The target is a putative addiction module antidote protein from Pseudomonadota, and the binder is an antibody Fv with a heavy chain (HC) and a light chain (LC). Both are numbered sequentially along the chains shown.

Target: MKTCAKHDDWLMCQLADVEFAAEYLNAASEDEDPASYLAALRKVVEARGGMAFVAEKTNLSRETLYRTLSSRGNPTIRTLNAVLKATGLRFGVSANAS

Starting Fv: VH: EVQLVESGGGLVQPGGSLRLSCAASGFTLEYYYIHWVRQAPGKGLEWVGWIMSLIGLTDYADSVKGRFTISADTSKNTAYLQMNSLRAEDTAVYYCARKSLGIFYWGQGTLVTVSS VL: DIQMTQSPSSLSASVGDRVTITCRASQDIYNSLAWYQQKPGKAPKLLIYSASSLQSGVPSRFSGSGSGTDFTLTISSLQPEDFATYYCQQQFNLVLTFGQGTKVEIK

The two are predicted to dock like this:
Amino acid sequence: MKTCAKHDDWLMCQLADVEFAAEYLNAASEDEDPASYLAALRKVVEARGGMAFVAEKTNLSRETLYRTLSSRGNPTIRTLNAVLKATGLRFGVSANAS
Amino acid sequence: EVQLVESGGGLVQPGGSLRLSCAASGFTLEYYYIHWVRQAPGKGLEWVGWIMSLIGLTDYADSVKGRFTISADTSKNTAYLQMNSLRAEDTAVYYCARKSLGIFYWGQGTLVTVSS
Amino acid sequence: DIQMTQSPSSLSASVGDRVTITCRASQDIYNSLAWYQQKPGKAPKLLIYSASSLQSGVPSRFSGSGSGTDFTLTISSLQPEDFATYYCQQQFNLVLTFGQGTKVEIK
Repeated sequence: MKTCAKHDDWLMCQLADVEFAAEYLNAASEDEDPASYLAALRKVVEARGGMAFVAEKTNLSRETLYRTLSSRGNPTIRTLNAVLKATGLRFGVSANAS
Repeated sequence: EVQLVESGGGLVQPGGSLRLSCAASGFTLEYYYIHWVRQAPGKGLEWVGWIMSLIGLTDYADSVKGRFTISADTSKNTAYLQMNSLRAEDTAVYYCARKSLGIFYWGQGTLVTVSS
Repeated sequence: DIQMTQSPSSLSASVGDRVTITCRASQDIYNSLAWYQQKPGKAPKLLIYSASSLQSGVPSRFSGSGSGTDFTLTISSLQPEDFATYYCQQQFNLVLTFGQGTKVEIK
């Protein structure tokens, strides 16, 4: 289980803040490439409990979680929601501006 | 509105114990790092420790390790600072605080006085 | 721990003066620095976050600059209500550390 403590990884320390994590994921969702979102979600998982913790909380094996969040992964909506909830987040949508 | 309210401060003898409360409103405490920070009379600010209830972790400053324990009751949206083996140098105003996007939200503080 | 060295420890100034306070971090903290004002008997009041962003309701005479290890708080024209103690705080990691404070007194 990894947390930001005294160490100097700036992004990991910022992602400990759940509000920053939400903004980080929302920014990644604007990229055309879904792999960008999955990469961002892996970082959020690492910062907010780690792969082992999130796998346990979502009832997935570590191997399944790692593969599902990999650059070639295609998580189900159920899996995506479970991972977000385990990190203190929820899925949401916004209307496009006209 | 994000609010943090500390309570439980008072006068206690050296070697005694006291428990402080930090009641949160306007947000779900479980998902945030909740910090305790103290300020001795006429002195600067000193970090005491934090709790992250979601993942069940705490951390403490070396000056209080082994004597202070931070806990939370997420059903009451409240964090606690249990202070044992109190010393005169623990005399301070104690604040709880939460960070969001570079901004710390502070309570108004509760005074702990350790003297015989 | 990230040490925050604040200078000066105190200064005397007159209303209308330009006041500059500096803060140095023992390592790169990017822009993760806040400035607070504190008056006796009160909790610290946030002035500047993320090194240079002005908090809502704070007068524009307050400004912050710097990144990395060296940071500056500037009061462009000191007002009577600005006599207080000022603290910097690093927010880079979870072990919060503060400068020792700068007391700004009326000359």

The site posed a mixed chemical problem. Greasy and aromatic target residues (M1, V18, W10, F20, F53) lay among acids (D8, D17, E19, E23), with R48 adding a positive charge. A binder therefore had to bury nonpolar surface without stranding charge. In the starting model, HC L101 lay against E19, F20 and E23, and its backbone hydrogen-bonded to D17. HC Y32 covered V18 and E19 and hydrogen-bonded to E19, while Y33 sat on A16. HC Y31 rested on G88, with a backbone hydrogen bond to R48. HC L54 met T87, I55 met M1 and F53, and L57 met M1. On the LC, Y30 and F92 faced W10, F92 also touched D8, Q27 hydrogen-bonded to D8, N93 to the backbone of A5, and L94 covered C4.

Structures and effects alike were computed, each effect resting on how a predictive model rated the modelled interface, and nothing was measured. Each step altered the best design so far, called the parent.

## Step 1: HC 54 and LC 94

Scored the variant with HC L to F at position 54 and LC L to D at position 94; the predicted verdict was severely detrimental, and the parent stayed. L54 had lain against T87 and L94 against C4. The variant had no reliably placed interface, so its new contacts could not be read. The aspartate probably suited C4 poorly, putting a charge where a nonpolar side chain had been, but the swaps were not separated.

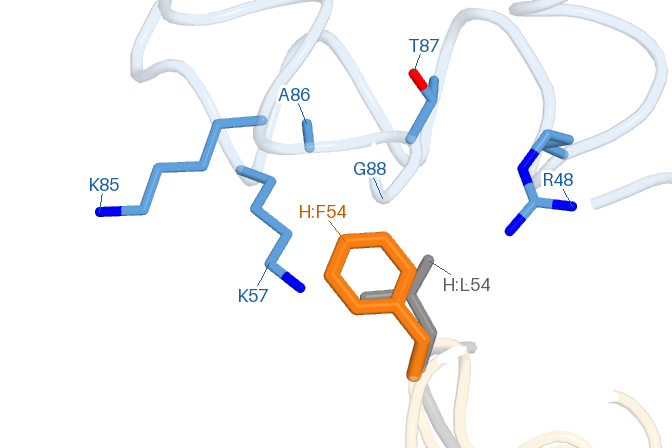
HC L to F at position 54, old side chain gray and new one orange, with target residues including R48, T87 and G88 in blue. Throughout, dashed lines are the polar contacts of just the one model drawn; only those that persist from model to model count as bonds in the text.

## Step 2: HC 28, HC 55 and LC 32

Predicted affinity for the variant with HC T to S at position 28, HC I to G at position 55 and LC S to A at position 32 went down, and the parent was kept. I55 had covered M1 and F53; G55 only grazed G49 and F53. HC L54 picked up R48 and F53, but L101 lost E23. Position 28 made no steady contact either way, and LC 32 lost a faint one with W10 and Q14. Glycine, having no side chain to bury, was the likeliest weak point.

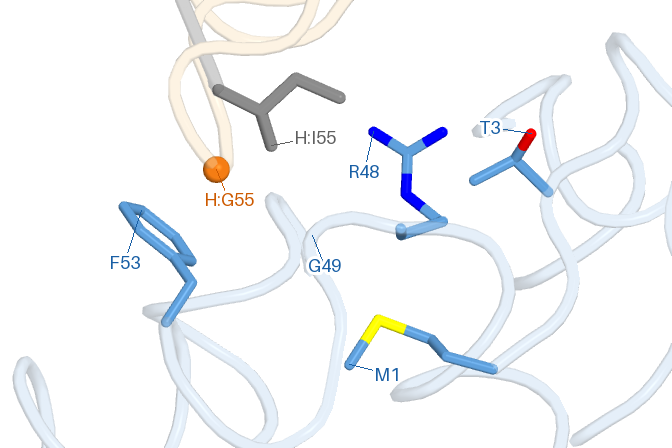
HC I to G at position 55, with target residues M1, T3, R48, G49 and F53.

## Step 3: HC 57 and HC 99

Looking at HC L to V at position 57 with HC K to Y at position 99, the predicted binding verdict was favorable, and this variant became the parent. V57 touched M1 and T3 only lightly, where L57 had sat firmly on M1. K99 had brushed Q14 and D17; Y99 lay against D17, and neighboring S100 gained contact with E19. The larger aromatic side chain may have helped by filling more of this area, though the two swaps came together.

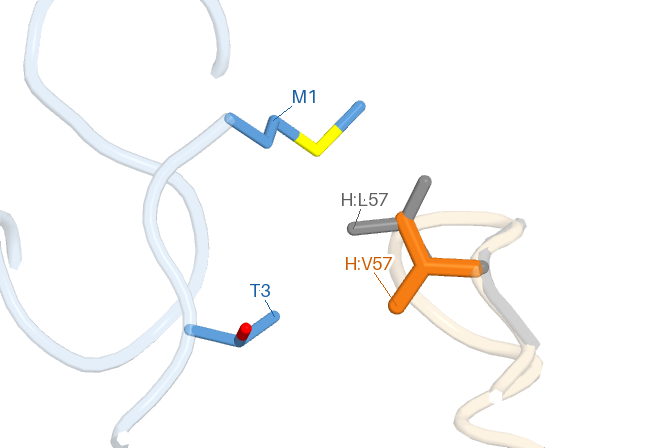
HC L to V at position 57, beside target residues M1 and T3.

## Step 4: HC 54 and HC 100

Scored the variant with HC L to A at position 54 and HC S to D at position 100; the predicted verdict was severely detrimental, and the parent stayed. L54 had covered T87 and S100 had touched E19, but no trustworthy arrangement replaced them. The aspartate probably brought one negative charge towards another at E19. The smaller alanine may also have contributed.

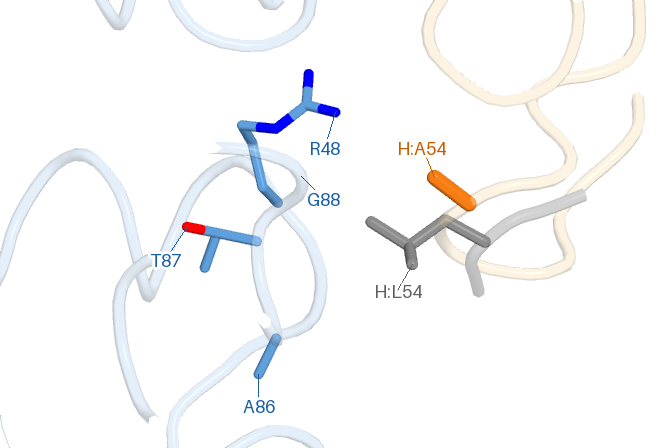
HC L to A at position 54, drawn on the parent's pose, with target residues R48, A86, T87 and G88.

## Step 5: HC 32, HC 54 and LC 94

Predicted affinity for the variant with HC Y to I at position 32, HC L to D at position 54 and LC L to M at position 94 went down sharply, so the parent was retained. Y32 had covered V18 and E19 and hydrogen-bonded to E19; L54 had met T87, and L94 had met C4. The model placed none of the replacements with confidence. Isoleucine could not have kept the side-chain hydrogen bond to E19, one plausible cause among three swaps.

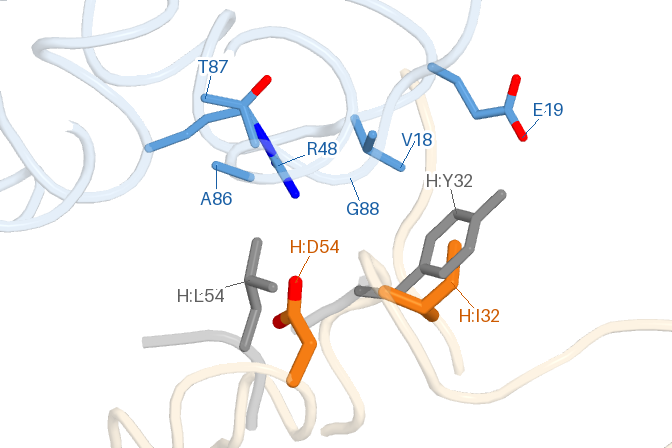
HC Y to I at position 32 and L to D at position 54, drawn on the parent's pose, with target residues including V18, E19 and T87.

## Step 6: HC 32, HC 33 and HC 100

Looking at HC Y to L at position 32, HC Y to F at position 33 and HC S to N at position 100, the predicted binding verdict was strongly unfavorable, and the parent stood. The binder settled in a different pose. L32 and N100 found no steady partner, giving up the parent's contacts with V18 and E19, while F33 moved from A16 to H7 and W10. Losing the polar end of Y32 probably weakened the hold on E19, but the swaps cannot be ranked.

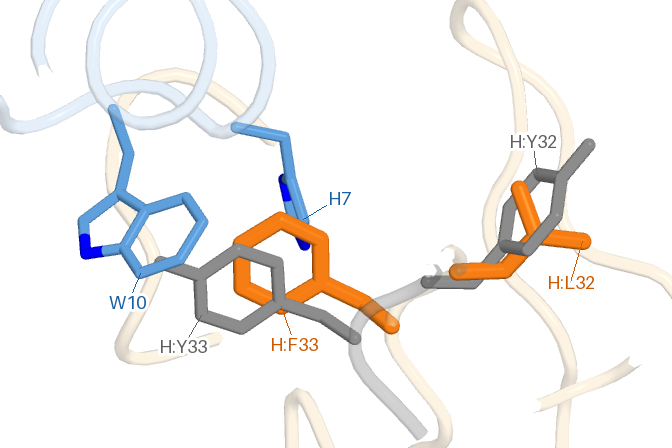
HC Y to L at position 32 and Y to F at position 33, with the old binder laid onto the new pose and target residues H7 and W10.

## Step 7: HC 31, HC 100 and LC 30

Scored the variant with HC Y to L at position 31, HC S to Y at position 100 and LC Y to F at position 30; the predicted verdict was severely detrimental, and the parent stayed. Again the pose changed. Position 31 exchanged G88 and its backbone hydrogen bond to R48 for A39 and a backbone hydrogen bond to Y24. Y100 left E19 for M12 and K43, and F30 left W10 for a faint touch on A5. Tyrosine may have been too bulky at position 100, but this trio could not prove it.

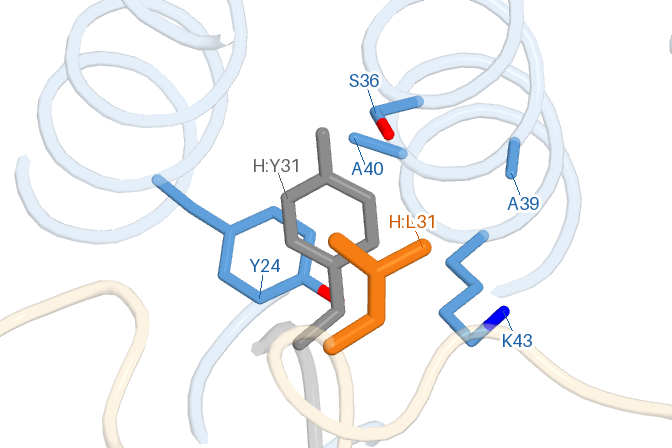
HC Y to L at position 31, with the old binder laid onto the new pose and target residues including Y24, A39 and K43.

## Step 8: HC 100, HC 101 and LC 92

Predicted affinity for the variant with HC S to A at position 100, HC L to R at position 101 and LC F to I at position 92 went down sharply, and the parent was kept. L101 had covered E19, F20 and E23, with a backbone hydrogen bond to D17; S100 had met E19, and F92 had met H7 and W10. No dependable interface followed. Arginine might have been expected to suit the acids, but its charge was probably a poor match for F20.

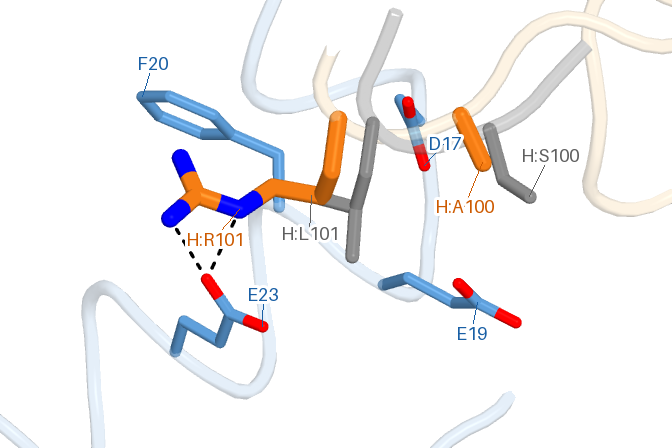
HC S to A at position 100 and L to R at position 101, with target residues D17, E19, F20 and E23.

## Step 9: HC 31, HC 101 and LC 30

Looking at HC Y to W at position 31, HC L to N at position 101 and LC Y to T at position 30, the predicted binding verdict was strongly unfavorable, and the parent remained. The parent's contacts were Y31 with R48 and G88, L101 with D17, E19, F20 and E23, and Y30 with W10. None was replaced by a contact the model could place reliably. Asparagine is more polar than leucine, which probably cost nonpolar contact with F20.

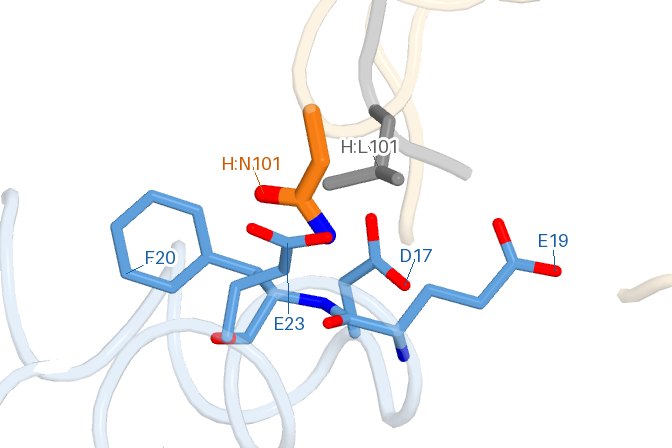
HC L to N at position 101, with target residues D17, E19, F20 and E23.

## Step 10: HC 32 and HC 101

Scored the variant with HC Y to F at position 32 and HC L to F at position 101; the predicted verdict was severely detrimental, and the parent stayed. F32 kept the aromatic ring but not the hydroxyl, so the side-chain hydrogen bond to E19 could not persist. F101 stayed nonpolar but was bulkier than the leucine that had met E19, F20 and E23. The pose was too uncertain to say which change mattered more.

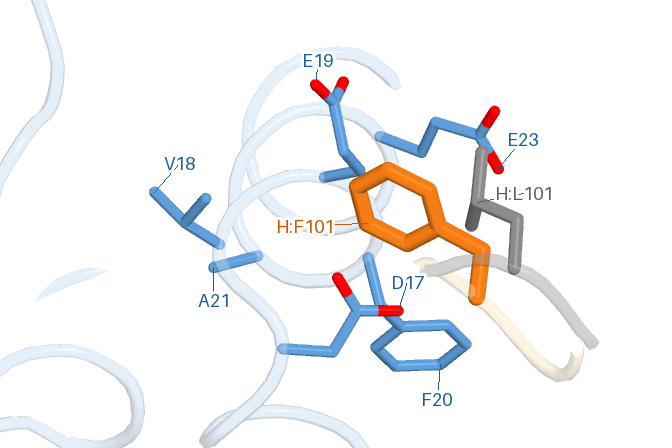
HC L to F at position 101, drawn on the parent's pose, with target residues including D17, E19, F20 and E23.

## Step 11: HC 31, HC 32 and LC 28

Predicted affinity for the variant with HC Y to F at position 31, HC Y to E at position 32 and LC D to V at position 28 went down sharply, so the parent was retained. Y31 had met R48 and G88, Y32 had met V18 and E19, and D28 had touched nothing steadily. The new interface was not resolved. Glutamate facing E19 probably added repulsion between like charges, though the other swaps came with it.

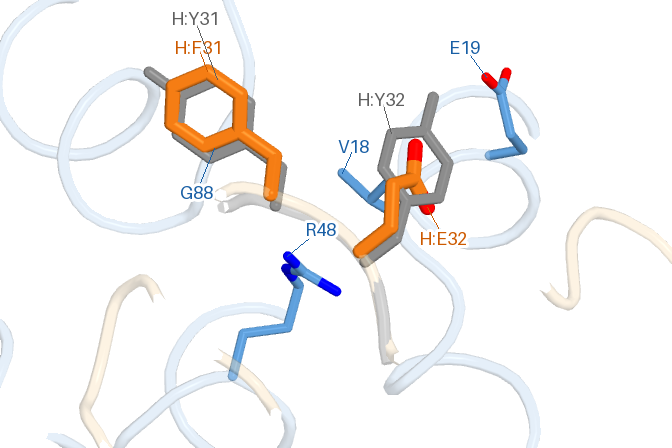
HC Y to F at position 31 and Y to E at position 32, drawn on the parent's pose, with target residues V18, E19, R48 and G88.

## Step 12: HC 100 and LC 30

Looking at HC S to Y at position 100 with LC Y to F at position 30, the predicted binding verdict was strongly unfavorable, and the parent stood. S100 had touched E19 and Y30 had covered W10; neither replacement was placed with confidence. This pair had appeared in step 7 with a swap at HC 31, so that third swap was not needed for a large loss. The bulk of tyrosine at position 100 remained a likely cause, not an isolated one.

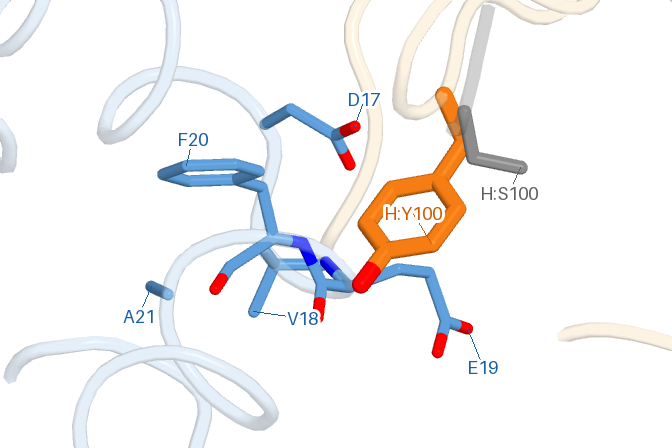
HC S to Y at position 100, drawn on the parent's pose, with target residues including D17, V18, E19 and F20.

## Step 13: HC 55, LC 28 and LC 30

Scored the variant with HC I to V at position 55, LC D to L at position 28 and LC Y to R at position 30; the predicted verdict was inconsequential, and the parent was not replaced. V55 held G49 and F53 but lost M1. L28, like D28, had no steady partner, and R30 still lay against W10. Valine probably kept enough nonpolar bulk to serve.

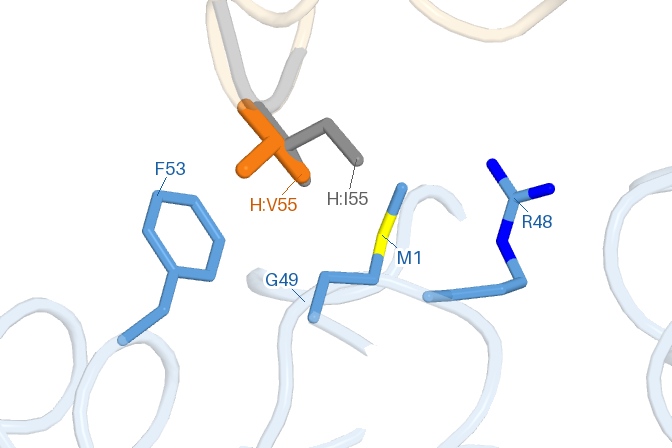
HC I to V at position 55, with target residues M1, R48, G49 and F53.

## Step 14: HC 99, LC 32 and LC 93

Predicted affinity for the variant with HC Y to F at position 99, LC S to T at position 32 and LC N to R at position 93 went up, and this variant became the new parent. F99 lost the contact with D17, while T32 kept its predecessor's light touch on W10 and Q14. N93 had only skimmed C4, A5 and C13; the side chain of R93 hydrogen-bonded to the backbone of A5 and D8 and lay against C13. The longer, positively charged arginine probably accounted for much of the gain, but it was not tested alone.

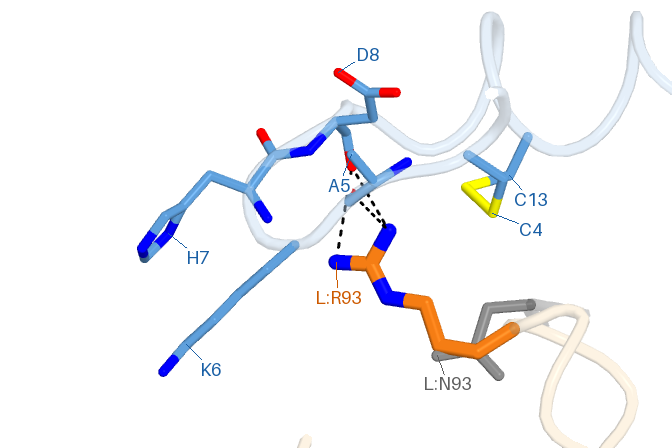
LC N to R at position 93, with target residues including A5, D8 and C13.

## Step 15: HC 31 and HC 33

Looking at HC Y to Q at position 31 with HC Y to W at position 33, the predicted binding verdict was strongly unfavorable, and the parent stayed. The pose shifted. Q31 met V18, including a backbone-to-backbone hydrogen bond, and hydrogen-bonded to R48. Y33 had met A16 and hydrogen-bonded to T3; W33 met C13 and D17 instead, its side chain hydrogen-bonding to the backbone of C13. HC M52 gained A16, L54 traded T87 for R48, I55 lost F53, and S100 traded E19 for a hydrogen bond to D17. The larger tryptophan may have forced the shift.

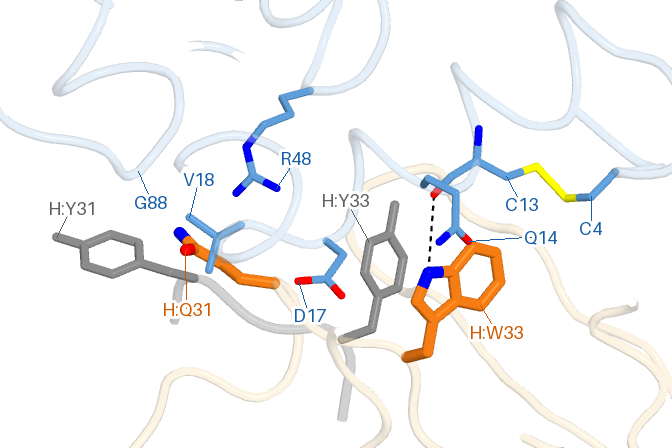
HC Y to Q at position 31 and Y to W at position 33, with target residues including C13, D17, V18 and R48.

## Step 16: HC 55, HC 57 and LC 30

Scored the variant with HC I to Y at position 55, HC V to F at position 57 and LC Y to F at position 30; the predicted verdict was severely detrimental, and the parent was kept. Y55 held M1 and F53, added R48 and G49, and its side chain hydrogen-bonded to the backbone of R48. F57 sat more firmly on M1, F30 stayed on W10, and LC R93 gained A5 and K6. The contacts did not explain the loss; added bulk at two neighboring HC sites may have carried a cost they did not show.

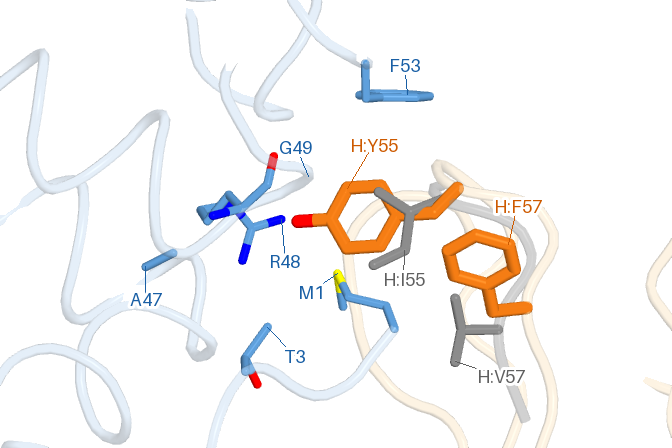
HC I to Y at position 55 and V to F at position 57, with target residues including M1, R48, G49 and F53.

## What this target wanted from a binder

The best design overall was the variant from step 14, predicted to bind better than the starting Fv. It carried V57 and F99 on the HC, and T32 and R93 on the LC.

Best design: VH: EVQLVESGGGLVQPGGSLRLSCAASGFTLEYYYIHWVRQAPGKGLEWVGWIMSLIGVTDYADSVKGRFTISADTSKNTAYLQMNSLRAEDTAVYYCARFSLGIFYWGQGTLVTVSS VL: DIQMTQSPSSLSASVGDRVTITCRASQDIYNTLAWYQQKPGKAPKLLIYSASSLQSGVPSRFSGSGSGTDFTLTISSLQPEDFATYYCQQQFRLVLTFGQGTKVEIK

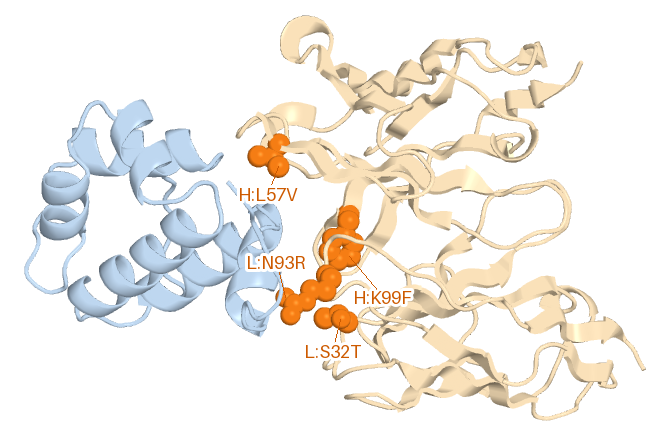
The whole complex, target pale blue and binder pale orange, with side chains that differ from the start as orange spheres.

The predictions favored keeping HC Y32, which combined contact with V18 and a hydrogen bond to E19, and HC L101, a nonpolar side chain of moderate size among D17, E19, F20 and E23. Every variant that changed either was far worse, though always alongside other swaps. The same caution applied to HC Y31, Y33, L54 and S100: the predictions favored leaving the tyrosines against R48, G88 and A16, the leucine against T87, and a small serine beside E19. LC L94, over C4, and F92, facing W10, also looked best left alone, on thinner evidence.

Elsewhere there was more room. HC 55 wanted a branched, nonpolar side chain: valine was tolerated within its trio, while variants carrying glycine or tyrosine fared worse. HC 57 accepted valine, and HC 99 accepted first tyrosine and then phenylalanine, each in an improved combination. At LC 30, arginine was tolerated over W10, whereas phenylalanine and threonine appeared only in losing sets. LC 93 was the most promising place for a long, positive side chain able to reach the backbone of A5 and D8.

The predictions advised against adding negative charge near E19, polar replacements for L101, and extra bulk where the fit was already close. Steps 15 and 16 also showed that new contacts alone did not ensure a better predicted interface.